# Designing a helical minibinder against a LAGLIDADG homing endonuclease

The target, a LAGLIDADG homing endonuclease domain-containing protein from the Patescibacteria group, posed a problem of mixed chemistry. Its binding site combined hydrophobic side chains and exposed glycines with a border of acidic and basic residues. A binder had to cover the nonpolar surface while accommodating charges of both signs.

Target sequence: MKNKLSAIKRAYLAGFLDGDGSVYVRAKPNDGYRYGFQVAPSIILFQSAKDRSKFEEICSLINLGYIRTRKDGILEYTINKIDSILEFISMVEPFVILKRKQIALMKQILEQKNKIEKEEDFAAMLKLVDSFRELNYSKKRKFRTLTP

Starting binder, 69 residues: ELEELAIALYAVAMILHRLYRAILKEAEENGDSDYDKELIEIAREIYNILWDMVNELDEEEEEEEEEEE

Backbone model:
């Protein structure tokens, strides 16, 4: 069943994503994968655990991911199954402004993932992943050599 | 109109969540001051009001769009 949220709720969620969310793809080393890496996409919404009740209500409306609590008191709602990511994107993409490029690149990476037949295809996809990481990191990445 | 309302809701939600995250991060990095606590409570109040408004507006839209023969 497809998630059918109103335009009002979809606009709110797009604002939530642009305000305090993450659209990211990771290449995880894993010898169990054909080319030595698992390409792991995710969309994450963040919230303080102080607002758990409202956050759980919102997340249950989305119904595409799962919540976990970090030690520092931050909640993460993570969408990391490919079909769920695409469904969430379809709901929010018409309204998203700040993360449009990240969304487009994620869709491109997911399409390439389905078409890999040889090592060159995988290498091309990893270049897209690197480009994606620069989009997310360009605002803050060059200072990440500083300790947290 | 609905489109104008959606744009406004997007903007308020985006600004609110960005600000709330910034306040939480500053409090974590620099200690949790009384000033930080006050800002957090204001952000939480706005968050609750905004979500209640979203639900209320959504209920009104559903009633207006429903039409049967």
């Amino acid at each position: 069943m497809k998630n059918k949220l109103s335009a009002i709720k979809r606009a709110y969620l797009a604002g939530f994503l642009d305000g305090d969310g993450s659209v990211y793809v990771r290449a995880k080393p894993n010898d169990g994968y054909r080319y030595g890496f698992q390409v792991a996409p995710s969309i994450i919404l963040f919230q303080s655990a102080k607002d758990r009740s409202k956050f759980e209500e919102i997340c249950s409306l989305i119904n595409l991911g799962y919540i976990r609590t970090r030690k520092d008191g931050i909640l993460e709602y993570t969408i990391n199954k490919i079909d769920s990511i695409l469904e969430f994107i379809s709901m929010v993409e018409p309204f998203v402004i700040l993360k449009r490029k990240q969304i487009a690149l994620m869709k491109q990476i997911l399409e390439q993932k389905n078409k890999i037949e040889k090592e060159e295809d995988f290498a091309a996809m990893l270049k897209l992943v690197d480009s994606f990481r620069e989009l997310n990191y360009s605002k803050k990445r060059k200072f990440r050599t500083l300790t947290p | 109109e609905l489109e104008e309302l959606a744009i406004a809701l997007y903007a308020v939600a985006m600004i609110l969540h960005r600000l709330y995250r910034a306040i939480l991060k500053e409090a974590e990095e620099n200690g949790d001051s009384d000033y930080d606590k006050e800002l957090i409570e204001i952000a939480r109040e706005i968050y609750n009001i905004l979500w209640d408004m979203v639900n209320e507006l959504d209920e009104e839209e559903e009633e207006e769009e429903e039409e049967e023969e």

All structures and binding effects described here came from calculation rather than experiment.

The binder's first helix ran along target I8, Y12 and G15 toward D18 and D20. Its second helix faced target K9, Y12 and the stretch from K50 to L61. Each variant carried two edits to the binder and was compared with the parent, the best design up to that point.

Variant 1. A6Q and H17Q changed the first helix, where A6 touched target F95 and H17 hydrogen-bonded to target Y12 beside F16 and G19. Predicted binding was greatly reduced. No reliable bound arrangement emerged, and the old contacts alone did not explain so large an effect. The parent was kept.

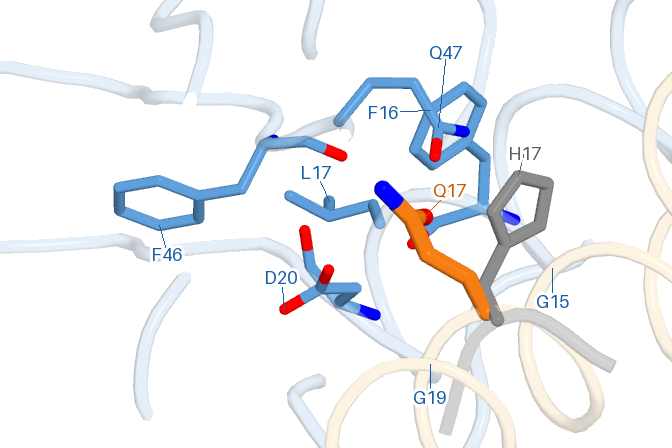
H17Q overlaid on the parent's pose near target F16, G19, D20 and Q47, with the old side chain gray, the new one orange and target residues blue. Only one of the repeated predictions is pictured each time, with dashes for its possible hydrogen bonds; some don't hold up in repeat predictions, and the text doesn't count them.

Variant 2. N30K altered a residue with no consistent target contact, and N48H replaced one that rested against target K54. The pair was computed to be unfavorable and was not retained. H48 still touched K54 and added a hydrogen bond to target D51, but binder R44 lost its packing against target K50. A new hydrogen bond evidently did not guarantee a better interface.

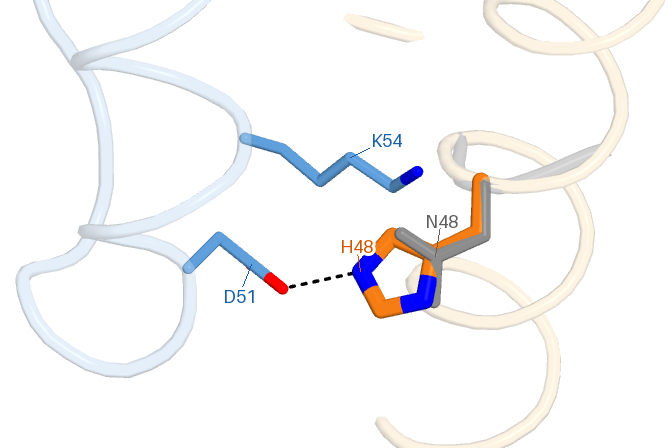
N48H beside target D51 and K54.

Variant 3. R21E reversed a charge that paired with target D20, while D58Y replaced an aspartate that hydrogen-bonded to target S6 and formed a salt bridge with K9. These edits were predicted to impair binding severely, so the parent stood. The binder could not be placed with confidence. Putting an acid beside D20 and removing the partner of K9 could each have contributed.

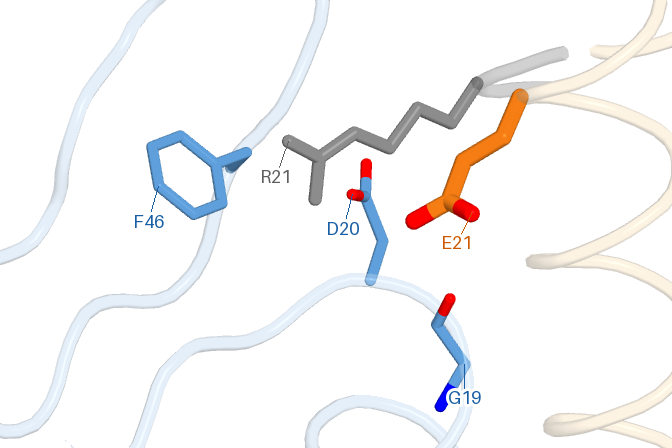
R21E superimposed on the parent's pose, with target G19, D20 and F46.

Variant 4. R18L replaced an arginine that lay against target G19 and hydrogen-bonded to the backbone of D18. V54I enlarged a valine touching target K9 and Y12. Predicted binding fell sharply, and both edits were dropped. The bound position was uncertain; leucine could not supply the backbone hydrogen bond, and isoleucine may have crowded its neighbors.

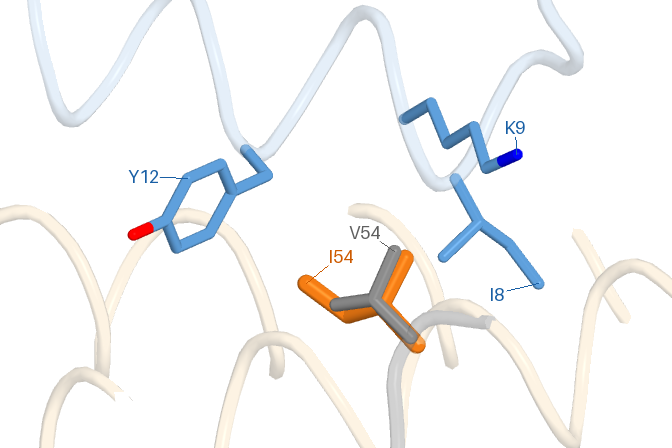
V54I next to target I8, K9 and Y12.

Variant 5. R18L again removed the arginine that bonded to the target backbone at D18. It was combined with R44Q, whose original arginine bonded to the backbone of target K50 and formed a salt bridge with D51. The combination was computed to be strongly unfavorable and was discarded. No dependable complex was obtained. Suspicion fell on R18L, shared with variant 4, although it was never tested alone.

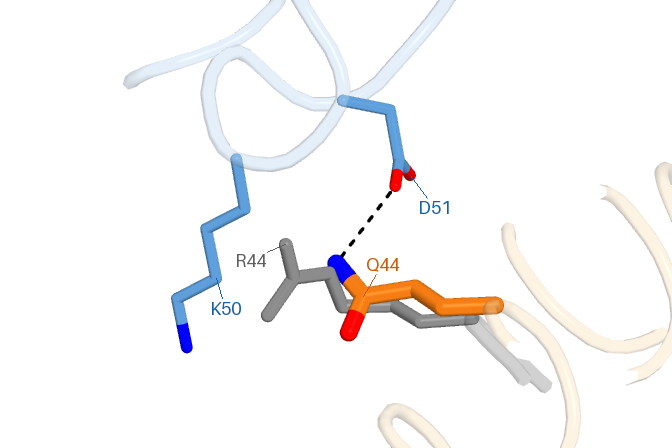
R44Q with target K50 and D51.

Variant 6. Y47K and W51Q replaced two aromatic residues of the second helix. Y47 contacted target Q47, D51, K54 and I58, while W51 covered target K9, Y12, I58 and L61 and hydrogen-bonded to E57. Predicted binding was greatly reduced, leaving the parent in place. The variant had no well-defined docking position, plausibly because flexible polar chains could not cover the hydrophobic patch as the rings had.

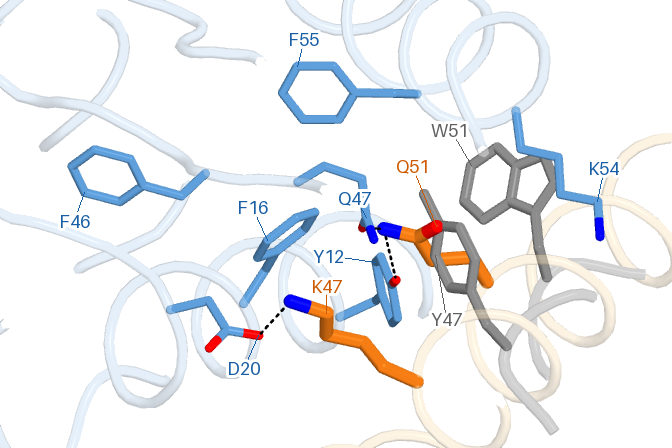
W51Q and Y47K among target Y12, F16, Q47, K54 and F55.

Variant 7. A13L enlarged an alanine that sat against target Y12 and G15, and Y47F removed the hydroxyl from the ring beside target Q47, D51, K54 and I58. The pair was predicted to impair binding heavily and was set aside. Its placement on the target was unresolved. Because glycine lets a neighboring helix approach closely, leucine may have lacked room opposite G15.

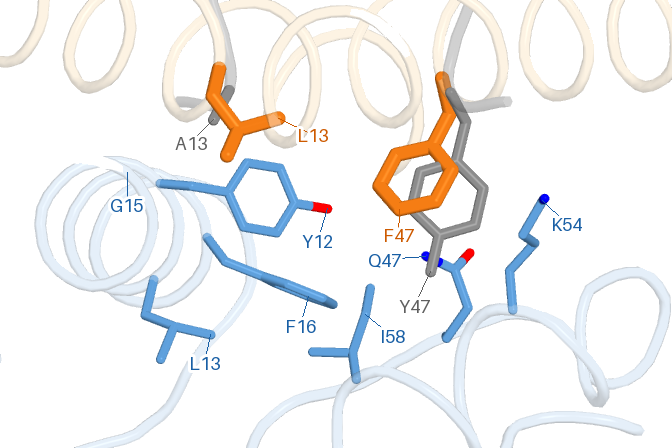
Y47F and A13L overlaid on the parent's pose, with target Y12, G15, K54 and I58.

Variant 8. L2Y changed a leucine touching target I8. W51Y put a smaller aromatic ring in place of the tryptophan that spanned target Y12, I58 and L61 and bonded to E57. The result was computed to be highly unfavorable, and the parent remained. No convincing binding mode was found. Tyrosine may not have matched the indole's breadth and hydrogen-bond geometry, though L2Y could also have contributed.

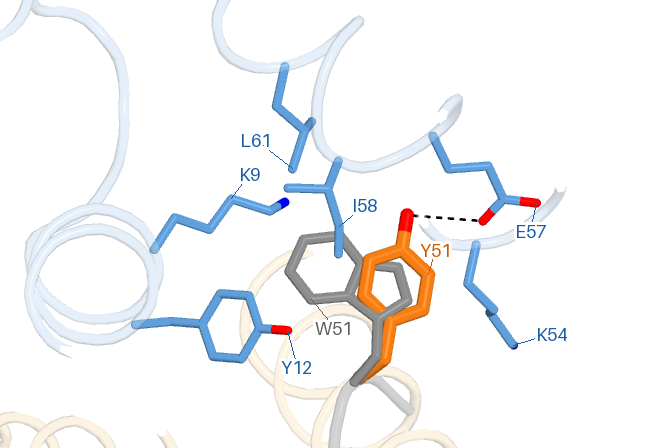
W51Y facing target K9, Y12, E57, I58 and L61.

Variant 9. E28N neutralized a glutamate close to the like-charged target D72, and D58Y again replaced the partner of target S6 and K9. Predicted binding dropped steeply, so neither edit was kept. The complex could not be modelled reliably. Removing a repulsion seemed unlikely to do such harm, which pointed to D58Y, also present in variant 3.

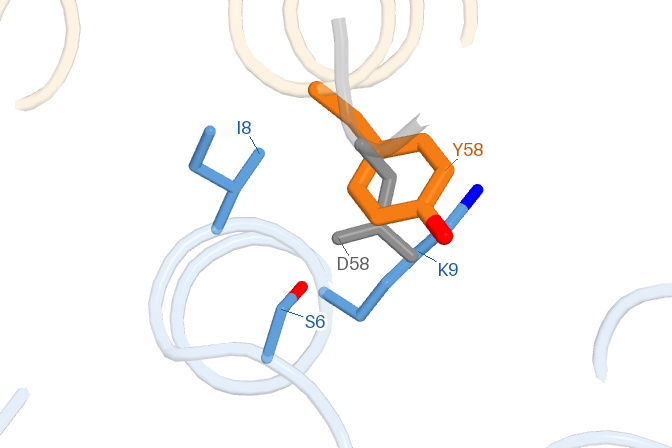
D58Y near target S6, I8 and K9.

Variant 10. V54F introduced a large ring where valine met target K9 and Y12, while E61V changed a glutamate that only grazed target S6 and I8. The edits were predicted to impair binding greatly and were rejected. The binder's position was again uncertain. Together with variant 4, this suggested limited space at binder position 54.

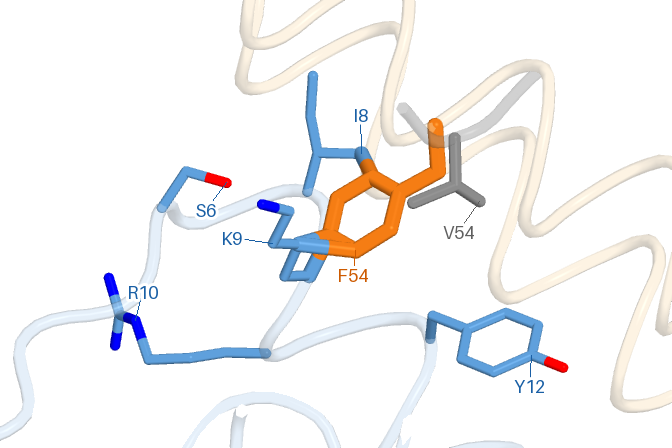
V54F beside target S6, I8, K9 and Y12.

Variant 11. A11I enlarged an alanine with no regular target contact, and Y47F again removed the hydroxyl from the ring lying against target Q47, D51, K54 and I58. Predicted binding was improved, and this variant became the parent. F47 kept the same neighbors, I11 stayed out of the interface, and binder Y20 gained contact with target S48. Phenylalanine may have suited the nonpolar surface of I58, or I11 may have stabilized the binder itself. The result also made A13L the likelier cause of the loss in variant 7.

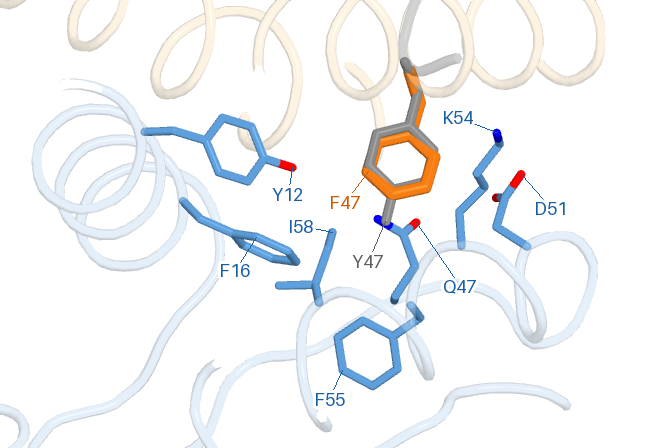
Y47F surrounded by target Y12, Q47, D51, K54 and I58.

Variant 12. Y10L replaced a tyrosine that lay across target A14, G15, F95 and I97 and hydrogen-bonded to D18. N48G removed a side chain touching target K54. The pair was computed to be very unfavorable, and the parent was retained. No trustworthy bound structure resulted. Leucine lacked both the ring and the hydroxyl, while glycine could have weakened the second helix.

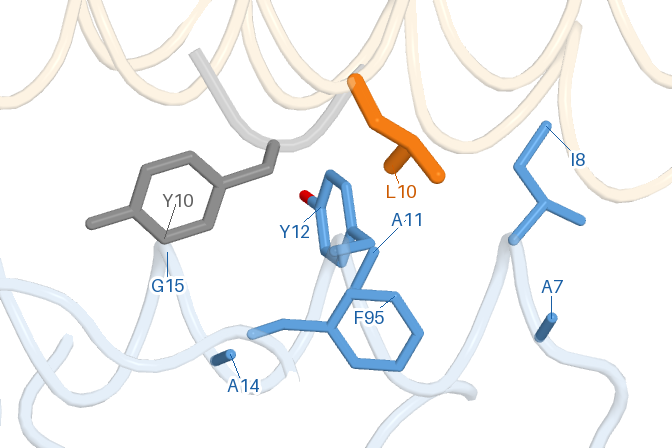
Y10L near target A11, A14, G15 and F95.

Variant 13. L24R replaced a leucine that only brushed target S48 and I74, and D52E lengthened an aspartate that formed a salt bridge with target K54. These edits were predicted to improve binding, and both were carried forward. R24 lay against target F46 and I74 and formed a salt bridge with D20, which binder R21 relinquished. E52 made no lasting target contact. Elsewhere in the binder, H17 reached target D20, R18 added a hydrogen bond to the backbone of target G19, and E28 paired with target R70. Arginine's combination of a nonpolar stem and a charged tip probably suited this mixed pocket, although its effect was not isolated.

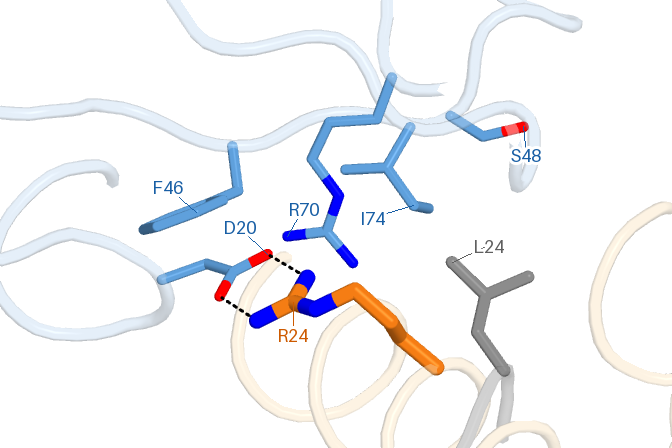
L24R with target D20, F46, S48, R70 and I74.

Variant 14. L5T changed a leucine resting on target I8, while R44S shortened the arginine that bonded to the backbone of target K50 and paired with D51. The combination was computed to be favorable and became the new parent. T5 still touched I8, and S44 touched K50 and hydrogen-bonded to D51. Binder E41 gained a salt bridge with K50, although binder R24 now lay near the like-charged target R70. The small, neutral serine may have made it easier for K50 to meet E41, but L5T could have shared in the gain.

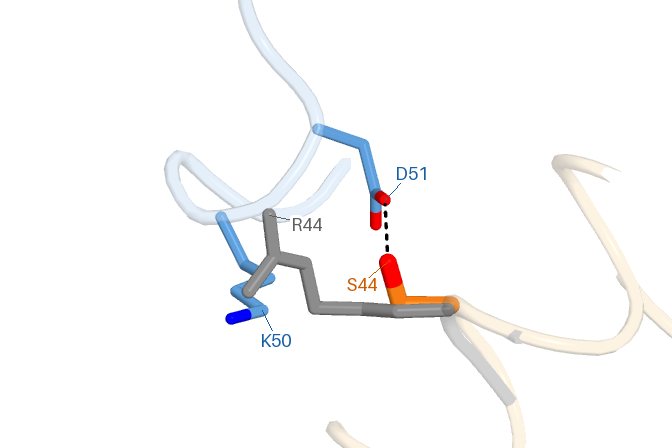
R44S beside target K50 and D51.

Variant 15. S44R restored arginine where serine contacted target K50 and D51, and D58Y replaced the aspartate bonded to target S6 and K9. Predicted binding was greatly reduced, and the parent was kept. R44 recovered its earlier interactions, but Y58 found no stable partner. Binder Y20 lost contact with target S48, and binder I40 with target K50. Arginine at position 44 had been present in earlier parents, whereas every variant with D58Y suffered a large predicted loss, so the missing aspartate was probably the main cause.

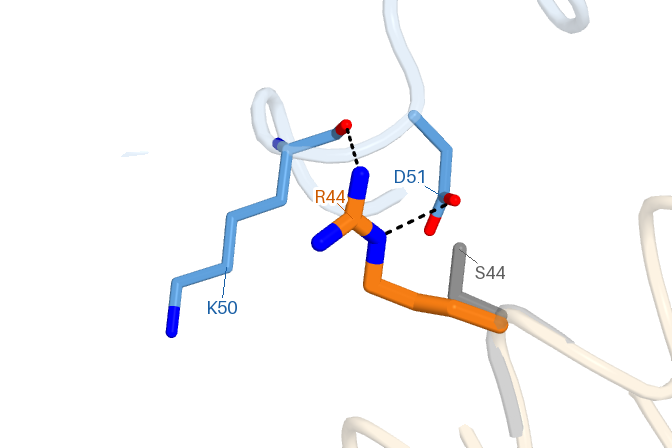
S44R next to target K50 and D51.

Variant 16. V12A trimmed a valine that made no persistent target contact, and R21K exchanged one basic residue for another against target D20. Predicted binding was essentially unchanged, so the parent stayed. A12 remained outside the interface and K21 still touched D20. With binder R24 supplying the salt bridge, position 21 apparently did not require arginine.

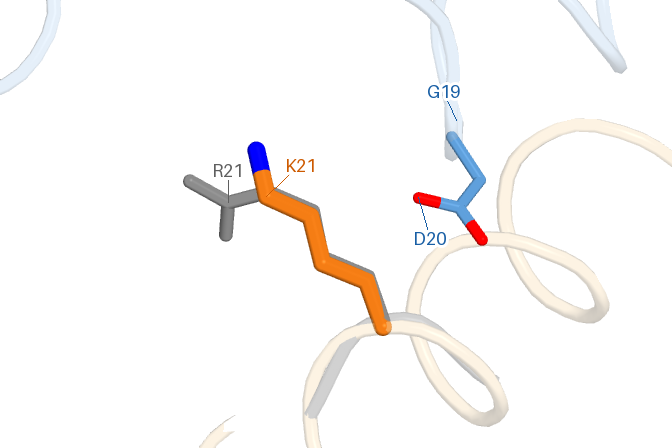
R21K near target G19 and D20.

Variant 17. H17Q replaced the histidine that hydrogen-bonded to target Y12 and touched F16, G19 and D20. I46A shortened a residue with no regular target contact. The pair was computed to be about neutral and was not adopted. Q17 kept the packing and hydrogen-bonded to target Q47 instead of Y12, perhaps an even exchange. Binder N48 lost a hydrogen bond to target K54, while binder R24 no longer lay close to target R70.

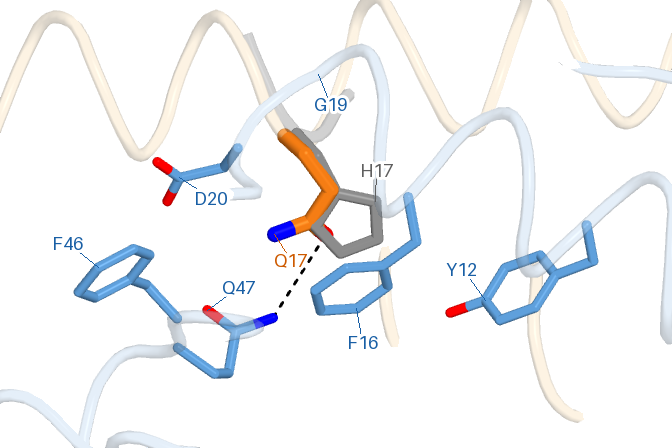
H17Q among target Y12, F16, G19, D20 and Q47.

Variant 18. A6Q extended an alanine in marginal contact with target A11 and F95. Y20R replaced a tyrosine that lay against target Q47 and S48 and hydrogen-bonded to D51. Predicted binding was about the same, and the parent remained. Q6 touched target A7 and F95, while R20 hydrogen-bonded to target Q47 and formed a salt bridge with D51. These gains may have been offset by lost packing, including binder L2 against target I8 and binder I40 against target K50. Both edits of variant 1 had now been tolerated separately in a later parent, suggesting that their effects depended on context.

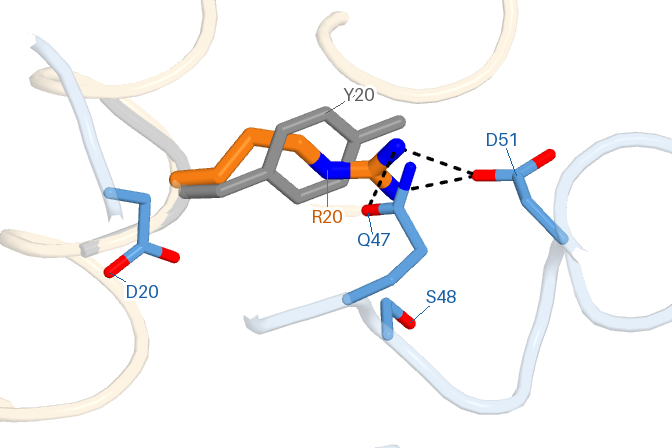
Y20R with target D20, Q47, S48 and D51.

The best design overall was variant 14, which carried L5T, A11I, L24R, R44S, Y47F and D52E. Its predicted binding was much improved over the start, and its interface was modelled with confidence.

Final binder: ELEETAIALYIVAMILHRLYRAIRKEAEENGDSDYDKELIEIASEIFNILWEMVNELDEEEEEEEEEEE

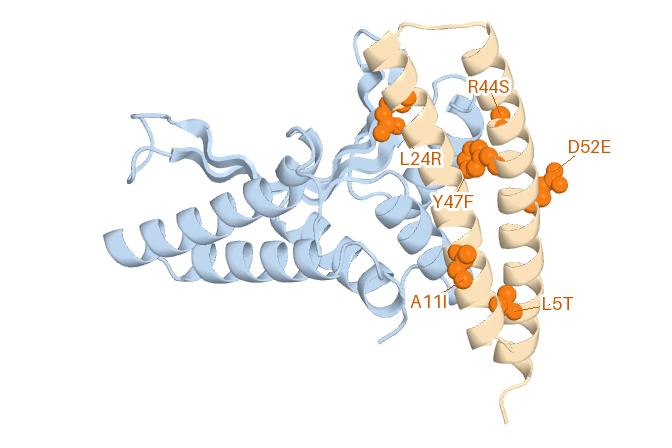
The final complex, with the target pale blue, the binder pale orange and side chains that differ from the start shown as orange spheres.

The predictions favored a closely fitted, largely aromatic center, though paired edits left each position's role an inference. Binder Y10 covered target A14 and G15 and bonded to D18, while W51 and F47 covered the patch formed by target Y12, I58 and L61. Small side chains suited the tight spots, with binder A13 opposite target G15 and binder V54 against target K9 and Y12.

Around this center, the predictions favored specific polar partners: binder D58 for target S6 and K9, binder R18 for the target backbone at D18 and G19, and binder R24 for target D20, F46 and I74. A small polar residue at binder position 44, beside E41, suited target K50 and D51. Binder positions 17, 20 and 21 accepted other side chains able to hydrogen-bond. The changes to avoid were added bulk at binder positions 13 and 54, loss of the ring at 10 or 47, replacement of W51, and removal of the charged groups at 18 and 58.